Changing an antibody Fv against an actinomycete carrier domain

The target is a carrier domain-containing protein from Actinomycetes, possibly a single domain of it: MEDITVVVAELLEQLASARDVAPDAEPSQIIVSSLDQMRFLVGLEERLDVMLDIGDVLPFDLSGRDALVASVRELLAESGVLS

The starting Fv, with its heavy (H:) and light (L:) chains each numbered sequentially: VH: QVQLPESGPRLVKPSETLSLTCSVSGESVGSSDSLWTWIRQHPGKGLEWIGNIYLERRTSYSPSLKTRLTISIDTSKNQFYLRLNSATAADTAVYYCARQGDEYSDDSYHEDDVYVWGQGTTVTVSS VL: DIVMTQSPLSLPVTPGEPASISCRSSQSLRRSNGISLLDWYLQKPGQSPQLLIYLGSIRASGVPDRFSGSGSGTYFTLKISRVEAEDVGVYYCMQTLTIPKTFGQGTKVEIK

Predicted complex (target, then binder):
Amino acid sequence: MEDITVVVAELLEQLASARDVAPDAEPSQIIVSSLDQMRFLVGLEERLDVMLDIGDVLPFDLSGRDALVASVRELLAESGVLS
Amino acid sequence: QVQLPESGPRLVKPSETLSLTCSVSGESVGSSDSLWTWIRQHPGKGLEWIGNIYLERRTSYSPSLKTRLTISIDTSKNQFYLRLNSATAADTAVYYCARQGDEYSDDSYHEDDVYVWGQGTTVTVSS
Amino acid sequence: DIVMTQSPLSLPVTPGEPASISCRSSQSLRRSNGISLLDWYLQKPGQSPQLLIYLGSIRASGVPDRFSGSGSGTYFTLKISRVEAEDVGVYYCMQTLTIPKTFGQGTKVEIK
């Protein structure tokens, strides 16, 4: 399993570049729409080569980079992916 | 210019499956970074968002319809579909296919907005 | 579900006069970055809906500047500075913050 902190940082960099936003911007400035959240989710699944079982609500905490990483780790643990 | 004509049976019997097709032209459903969406308009009640599909992988469904609802894409036909099982009279509506987002815009803040709507197709659920 | 409540539901107008429609949400539509996820749509008679205003206040491409949106959080207003005959139809607000995306019940604007 790749380092989750690195994977999230690289996905944020890709999304920020596509939006012409600073790569060190807060996640809430990079992931704005529900389409952005889908892009992030699909990107995460592709990097980790998994399919995540998400309910009707996207589980990502966009309040800060550490919060986002923590919510991603929680999702992966709940899905049985982390090991 | 994207066009989104809807097609399918106009009359559906109760308990049967409501099935609609959206034929997309002017853009590829398989390669577009957009939300392909179904919305319906009930007689006398207005608009209801049904759900969308992203890149053949991810669907988002209205919770009230989720147990009966399937949205899918066929990239070889450039179409996406609505399937609603166990139809009732409450499913009588004008059904629109739509695209949320505007792939050609450089403004990231409006990608959830419904920019392109089909013409609508009326489905009546009745004996 | 976020409930969207429009007022008034019916709005008879005289051409050349201003018009105002309000939309209230049961929860704040404001994200942490200050942006409110609220759209306005117009459905002209016999047509599909069309986007007028997004993010509470930004006009979609091709929408005349007589249309303006304002508000934030839970209360939003669509204004038409000078109503024209072509502005008749049903106006809907829609929130895009949460699933399901939800619409207001509509405001029918018609010439009196």

None of these antibodies was made or assayed, and all structures and binding effects are computed predictions.

1. The first design combined H:Y54D in CDR-H2 with H:S108Q in CDR-H3, and predicted binding was weaker than for the starting Fv. An aromatic ring became a short acid, and a small hydroxyl side chain a longer amide. Neither antibody could be placed reliably on the target, so contacts could not explain the loss. The starting Fv remained the incumbent.

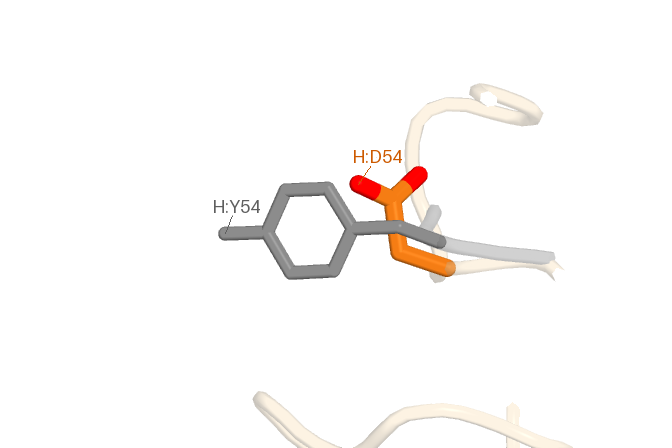
H:Y54D, with the old binder overlaid on the new pose and no target residue near enough to draw; in close-ups, old side chains are gray, new ones orange and target residues blue. Throughout, dashed lines are the polar contacts of just the one model drawn; the text follows the consensus of the predictions, so the two can differ.

2. H:Y61N, in CDR-H2, left predicted binding about the same. Trading the ring for a small amide did not resolve how the Fv sat on the target, and the change was not kept.

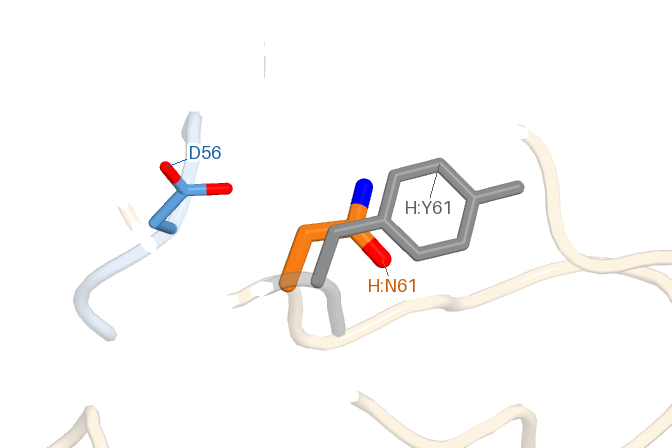
H:Y61N with target residue D56.

3. Together, H:D33Y and H:L35I in CDR-H1 and H:E111Q in CDR-H3 were predicted to weaken binding. They removed negative charge from both loops and moved the branch point of a hydrophobic side chain. With the pose still uncertain, no lost interaction could be identified, and the incumbent stayed.

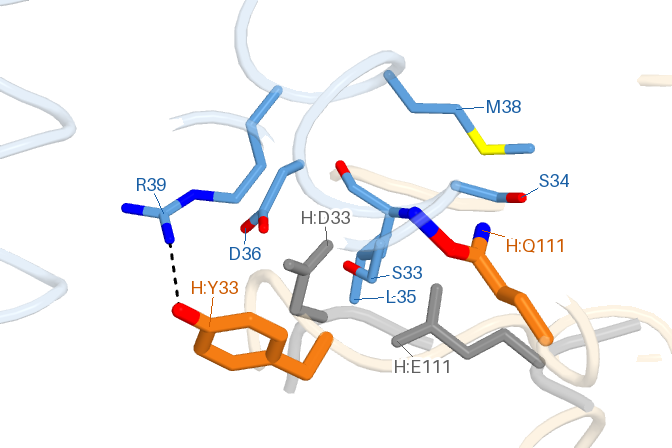
H:E111Q and H:D33Y with target S33, S34, L35, D36, M38 and R39, the old binder overlaid on the new pose.

4. The next design carried H:D33G, H:Y54H and, in CDR-L1, L:R31S. Its predicted binding was weaker, and it was discarded. Each change shrank a side chain, and those at H:33 and L:31 also removed a charge, but no dependable pose showed which mattered.

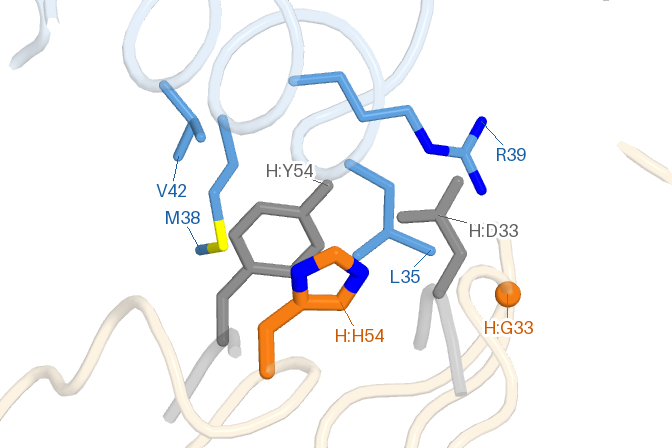
H:Y54H and H:D33G with target L35, M38, R39 and V42.

5. Pairing H:Y54W with H:Y61F made little difference to predicted binding. Both CDR-H2 positions stayed aromatic, which may explain why the pair was tolerated, although the binding mode remained unresolved. Neither change was carried forward.

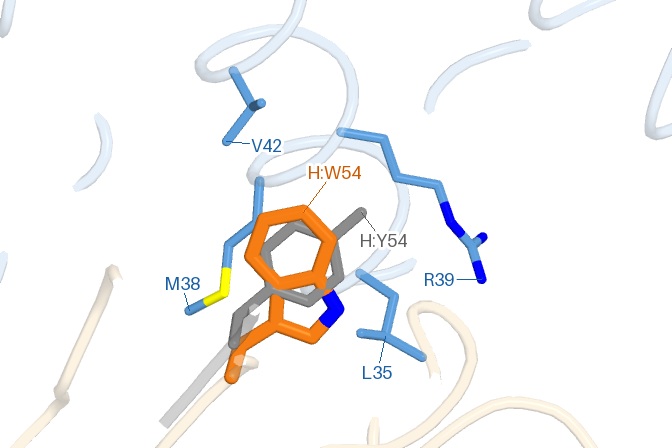
H:Y54W with target L35, M38, R39 and V42.

6. With H:L35G, H:Y54F and H:R57Q, predicted binding was weaker. CDR-H1 lost a hydrophobic side chain, while CDR-H2 lost a hydroxyl and a positive charge. The model again offered no trustworthy interface against which to judge these changes, and all were dropped.

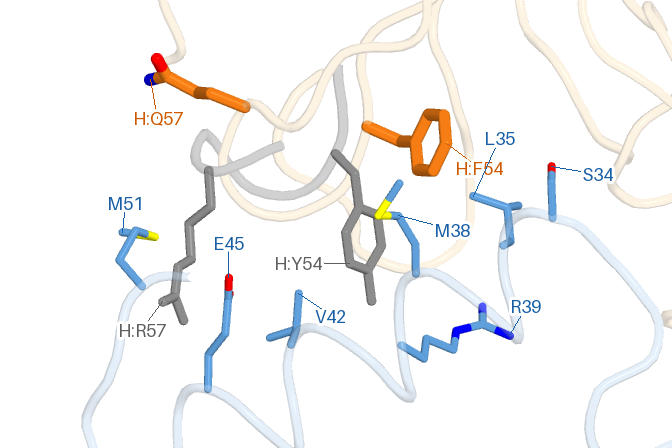
H:Y54F and H:R57Q with target S34, L35, M38, R39, V42, E45 and M51.

7. H:S34G in CDR-H1 and H:R57G in CDR-H2 were jointly predicted to weaken binding. Glycine removes the side chain and frees the backbone, which can make a loop costlier to order. That remained a guess without a settled pose, and the starting Fv was retained.

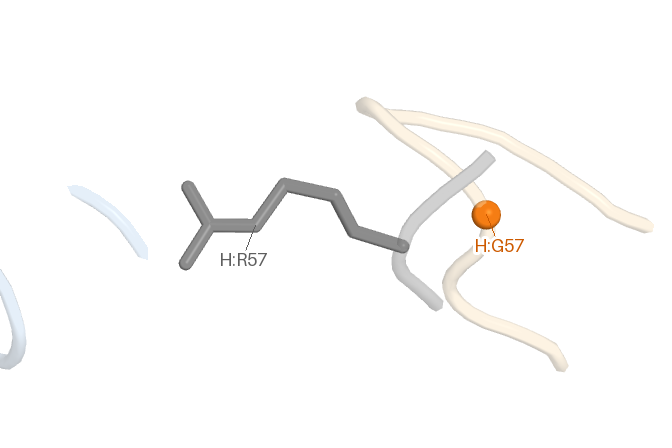
H:R57G, with the old binder overlaid on the new pose and no target residue within drawing range.

8. A design with H:D33E, H:S108T and H:Y109T was predicted to bind about as well as the incumbent. The CDR-H1 acid grew longer but kept its charge, and neighboring CDR-H3 residues became threonines. Placement on the target was still ambiguous, and the design was set aside.

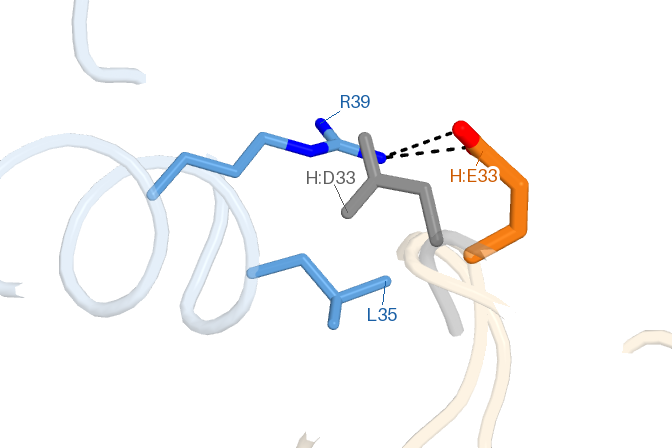
H:D33E with target L35 and R39.

9. H:S60L, in CDR-H2, was predicted to strengthen binding. The serine version had no well-defined pose, whereas the new leucine rested against L58 in a target loop. Leucine offers a nonpolar surface that serine lacks, so this hydrophobic pairing plausibly helped anchor the Fv. The design became the incumbent.

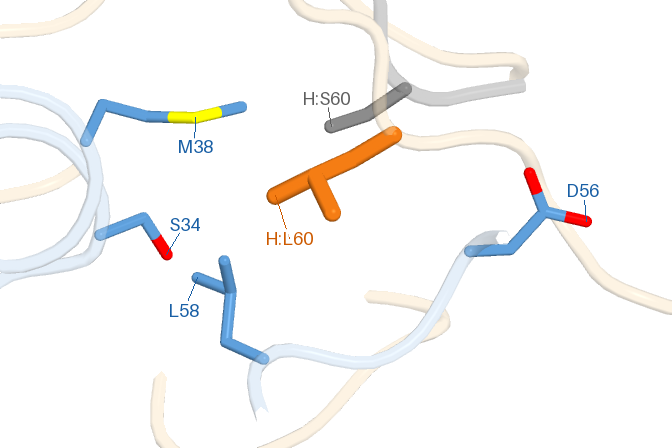
H:S60L with target S34, M38, D56 and L58.

10. H:S32R and H:S34A in CDR-H1 came with H:R58H in CDR-H2, and predicted binding was stronger. H:R32 kept the serine's backbone hydrogen bond to target R39 and added a salt bridge to E46 on the same helix. H:A34, like the serine, only grazed target L35. H:H58 stayed against target M38 and L41, but replaced the arginine's salt bridge to E45 with a hydrogen bond and lost its bond to the L52 backbone. The charge pair with E46 was a plausible source of the gain, though no design isolated it. All three changes were kept.

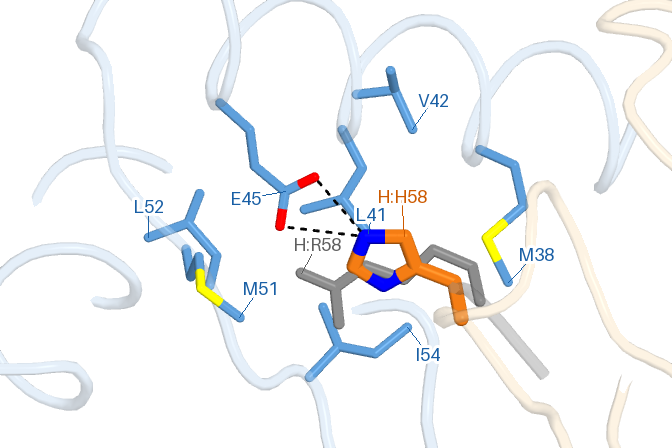
H:R58H with target M38, L41, V42, E45, M51, L52 and I54.

11. Predicted binding was essentially unchanged by H:T59S in CDR-H2. Both threonine and serine merely brushed target G55, so the missing methyl group probably had little to do there. Nearby, H:R57 lost contact with target M51 at no evident cost. The incumbent stayed.

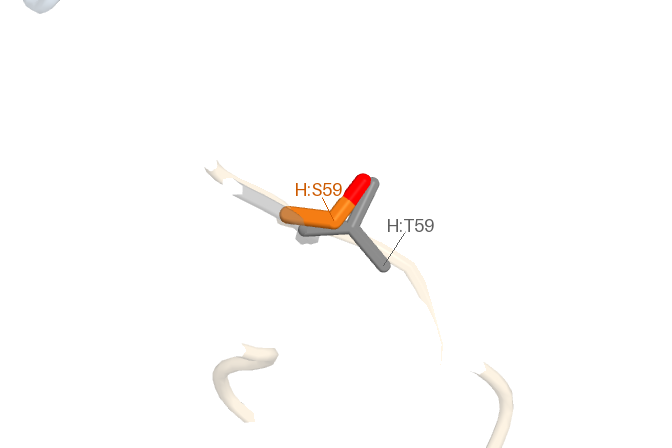
H:T59S, with no target residue close enough to be drawn.

12. Combining H:H58Y with the CDR-H3 changes H:Q100R and H:E111P gave weaker predicted binding. The tyrosine preserved the histidine's contacts and added packing against target V42 and E45. Neither residue at H:100 held a steady contact. The proline lay against target R19 but lost the glutamate's salt bridge to it and its contact with target L35. Elsewhere, H:Y109 engaged target R19 and R39 and L:N33 met S28, while H:Y54 lost R39 and H:D112 lost its hydrogen bonds to S34. A rigid proline and an added positive charge may have disturbed CDR-H3, but their effects were not separated. The design was dropped.

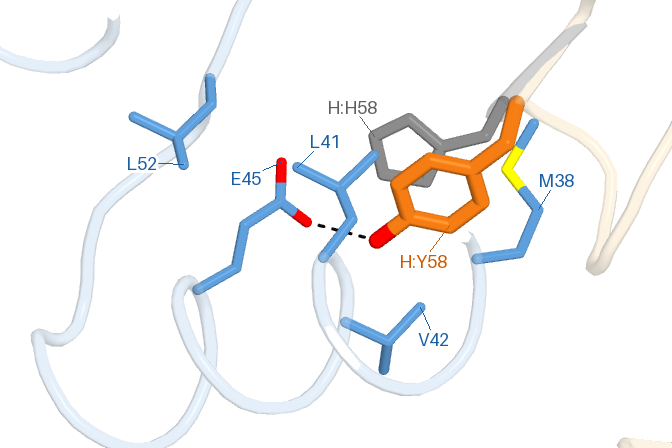
H:H58Y with target M38, L41, V42, E45 and L52.

13. H:H58F alone left predicted binding roughly level, and the histidine was retained. Phenylalanine lay along target M38, L41, V42 and E45 but could not make the hydrogen bond to E45, and H:Y109 gained contact with target R19. Broader packing may have offset the lost polar bond, suggesting that this stretch of helix accepts different rings.

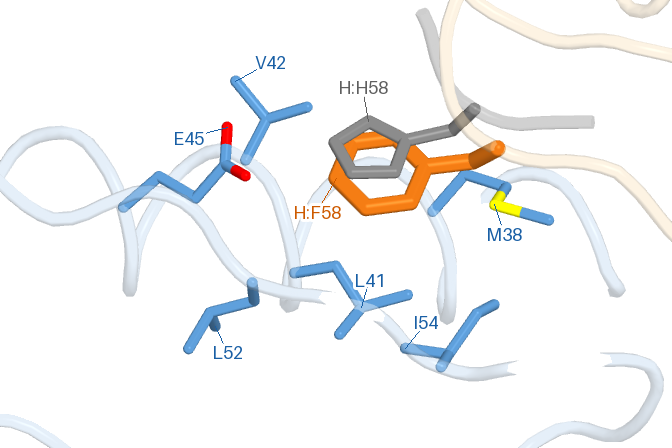
H:H58F with target M38, L41, V42, E45, L52 and I54.

14. H:H110K, in CDR-H3, made predicted binding stronger. The histidine had no persistent contact, and the lysine sat near target R39, a like-charge pairing that did not explain the gain. The benefit may have been indirect: H:L35 gained contact with target M38, while L:R31 and L:N33 formed hydrogen bonds to the backbone of target I31 and S28, respectively. This design took over as incumbent.

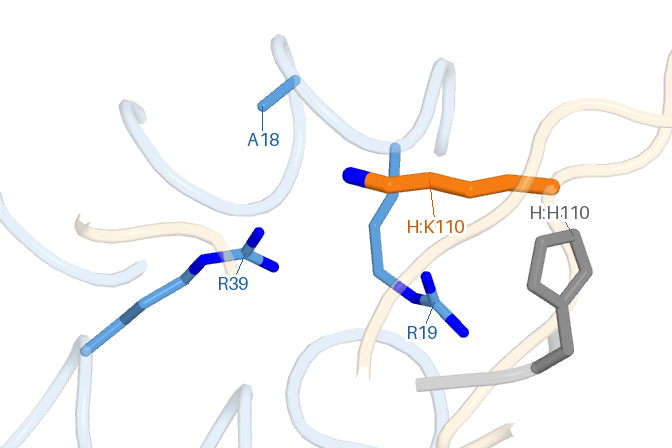
H:H110K with target A18, R19 and R39, the old binder overlaid on the new pose.

15. H:Y54I together with L:R31W was predicted to weaken binding. The tyrosine had covered target L35, M38, R39 and V42, whereas isoleucine only skimmed L35, M38 and V42. L:R31 had touched target V32 and hydrogen-bonded to the backbone of I31 and V32. The tryptophan instead spread over I31, S33, Q37, P59 and L62 and bonded to the F60 backbone. Other contacts shifted too, and framework residue H:K66 lost its salt bridge to target D56. Poorer coverage of the helix may have outweighed the tryptophan's new contacts, though either change could have been responsible. Neither was kept.

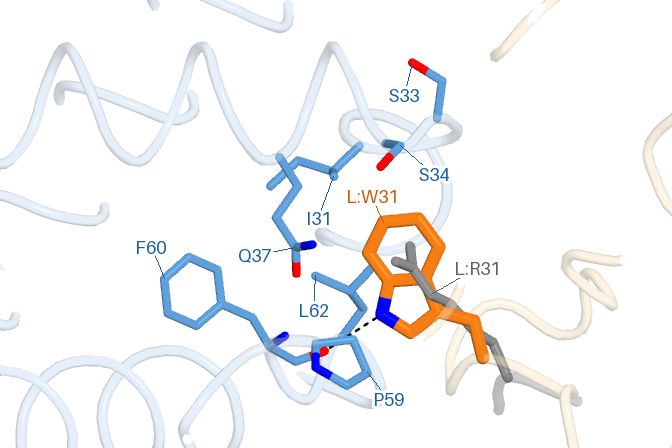
L:R31W with target I31, S33, S34, Q37, P59, F60 and L62, the old binder overlaid on the new pose.

16. L:K101Y, in CDR-L3, had no appreciable effect on predicted binding. Both side chains hydrogen-bonded to target S34, suggesting that a polar tip mattered more here than charge. H:E111 gained a salt bridge to target R19, while H:D102 lost one to R39 and L:R31 lost its bond to the I31 backbone. The lysine stayed.

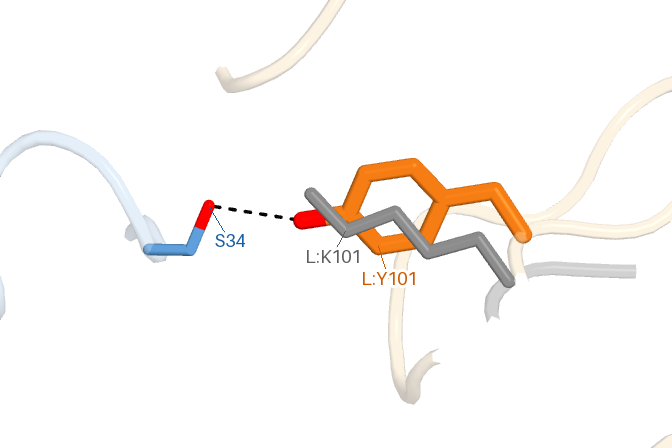
L:K101Y with target S34.

17. With H:E111L in CDR-H3 and L:N33E in CDR-L1, predicted binding was stronger, and both were carried forward. In the incumbent, H:E111 had no lasting target contact, and the leucine made none either. L:E33 gave up the asparagine's packing against target S28 and its hydrogen bond to that residue's backbone. However, L:R31 and L:S32 now touched S28, and L:R31 also reached target L62, although it lost its bond to I31 and H:L60 lost contact with M38. CDR-L1 may have settled more favorably, but the changed residues' own contacts did not account for the gain.

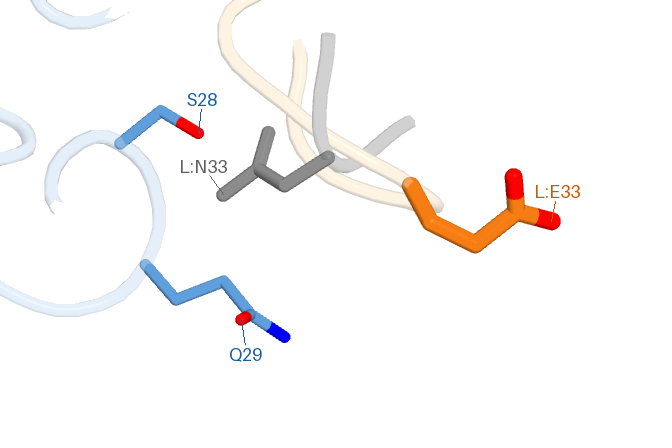
L:N33E with target S28 and Q29.

18. L:R31K was predicted to weaken binding and was not adopted. Lysine kept the arginine's contact with target V32 and its hydrogen bond to the V32 backbone, but no longer reached S28 or L62. H:H58 and H:L60 gained contact with target M38, while H:L60 and H:Y61 lost interactions with D56 and H:Q100 lost its hydrogen bond to S34. Since the charge was conserved, arginine's longer reach and broad guanidinium group were probably what suited this site.

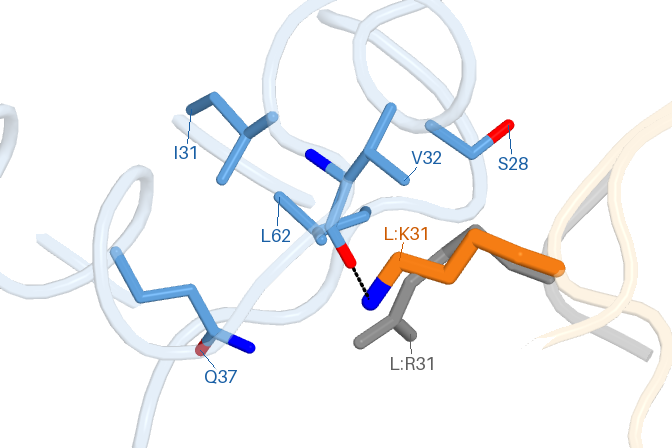
L:R31K with target S28, I31, V32, Q37 and L62.

Design 17 was the best overall, with a confidently modelled interface and far stronger predicted binding than the starting Fv. It carried H:S32R, H:S34A, H:R58H, H:S60L, H:H110K, H:E111L and L:N33E.

Its sequence was: VH: QVQLPESGPRLVKPSETLSLTCSVSGESVGSRDALWTWIRQHPGKGLEWIGNIYLERHTLYSPSLKTRLTISIDTSKNQFYLRLNSATAADTAVYYCARQGDEYSDDSYKLDDVYVWGQGTTVTVSS VL: DIVMTQSPLSLPVTPGEPASISCRSSQSLRRSEGISLLDWYLQKPGQSPQLLIYLGSIRASGVPDRFSGSGSGTYFTLKISRVEAEDVGVYYCMQTLTIPKTFGQGTKVEIK

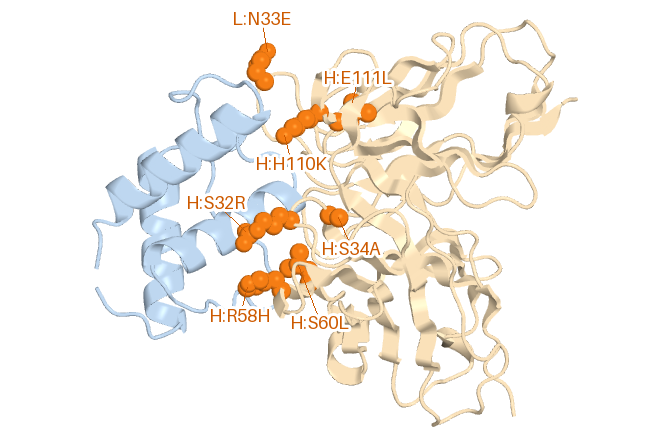
The whole final complex, with the target pale blue, the binder pale orange and side chains that differ from the start as orange spheres.

Against this target, the predictions favored nonpolar cover for the helix bearing L35, M38, L41 and V42, supplied by H:L35, H:Y54, H:L55 and H:H58. Histidine and phenylalanine served about equally at H:58. At H:54, every design with a side chain smaller than tyrosine had weaker predicted binding, though always alongside other changes. The clearest single lesson was a hydrophobic side chain at H:60 facing target L58, which L:I99 also touched.

Around that patch, the favored design matched the target's charges. H:R32, H:R57 and H:K66 paired with target E46, E45 and D56, while the acids H:D33, H:D102 and H:D112 served target R39 and R19. Target S34 took hydrogen bonds from H:Q100 and L:K101, where tyrosine was also tolerated. Arginine was preferred at L:31, spanning target S28, V32 and L62. The changes retained at H:110, H:111 and L:33 made no steady contact in the final model, so any benefit was probably indirect.

The predictions argued against lysine at L:31 and, less firmly because the changes came in groups, against shrinking H:Y54, stripping the charge from H:D33 or H:R57, and placing glycines in CDR-H1 and CDR-H2 or proline at H:111.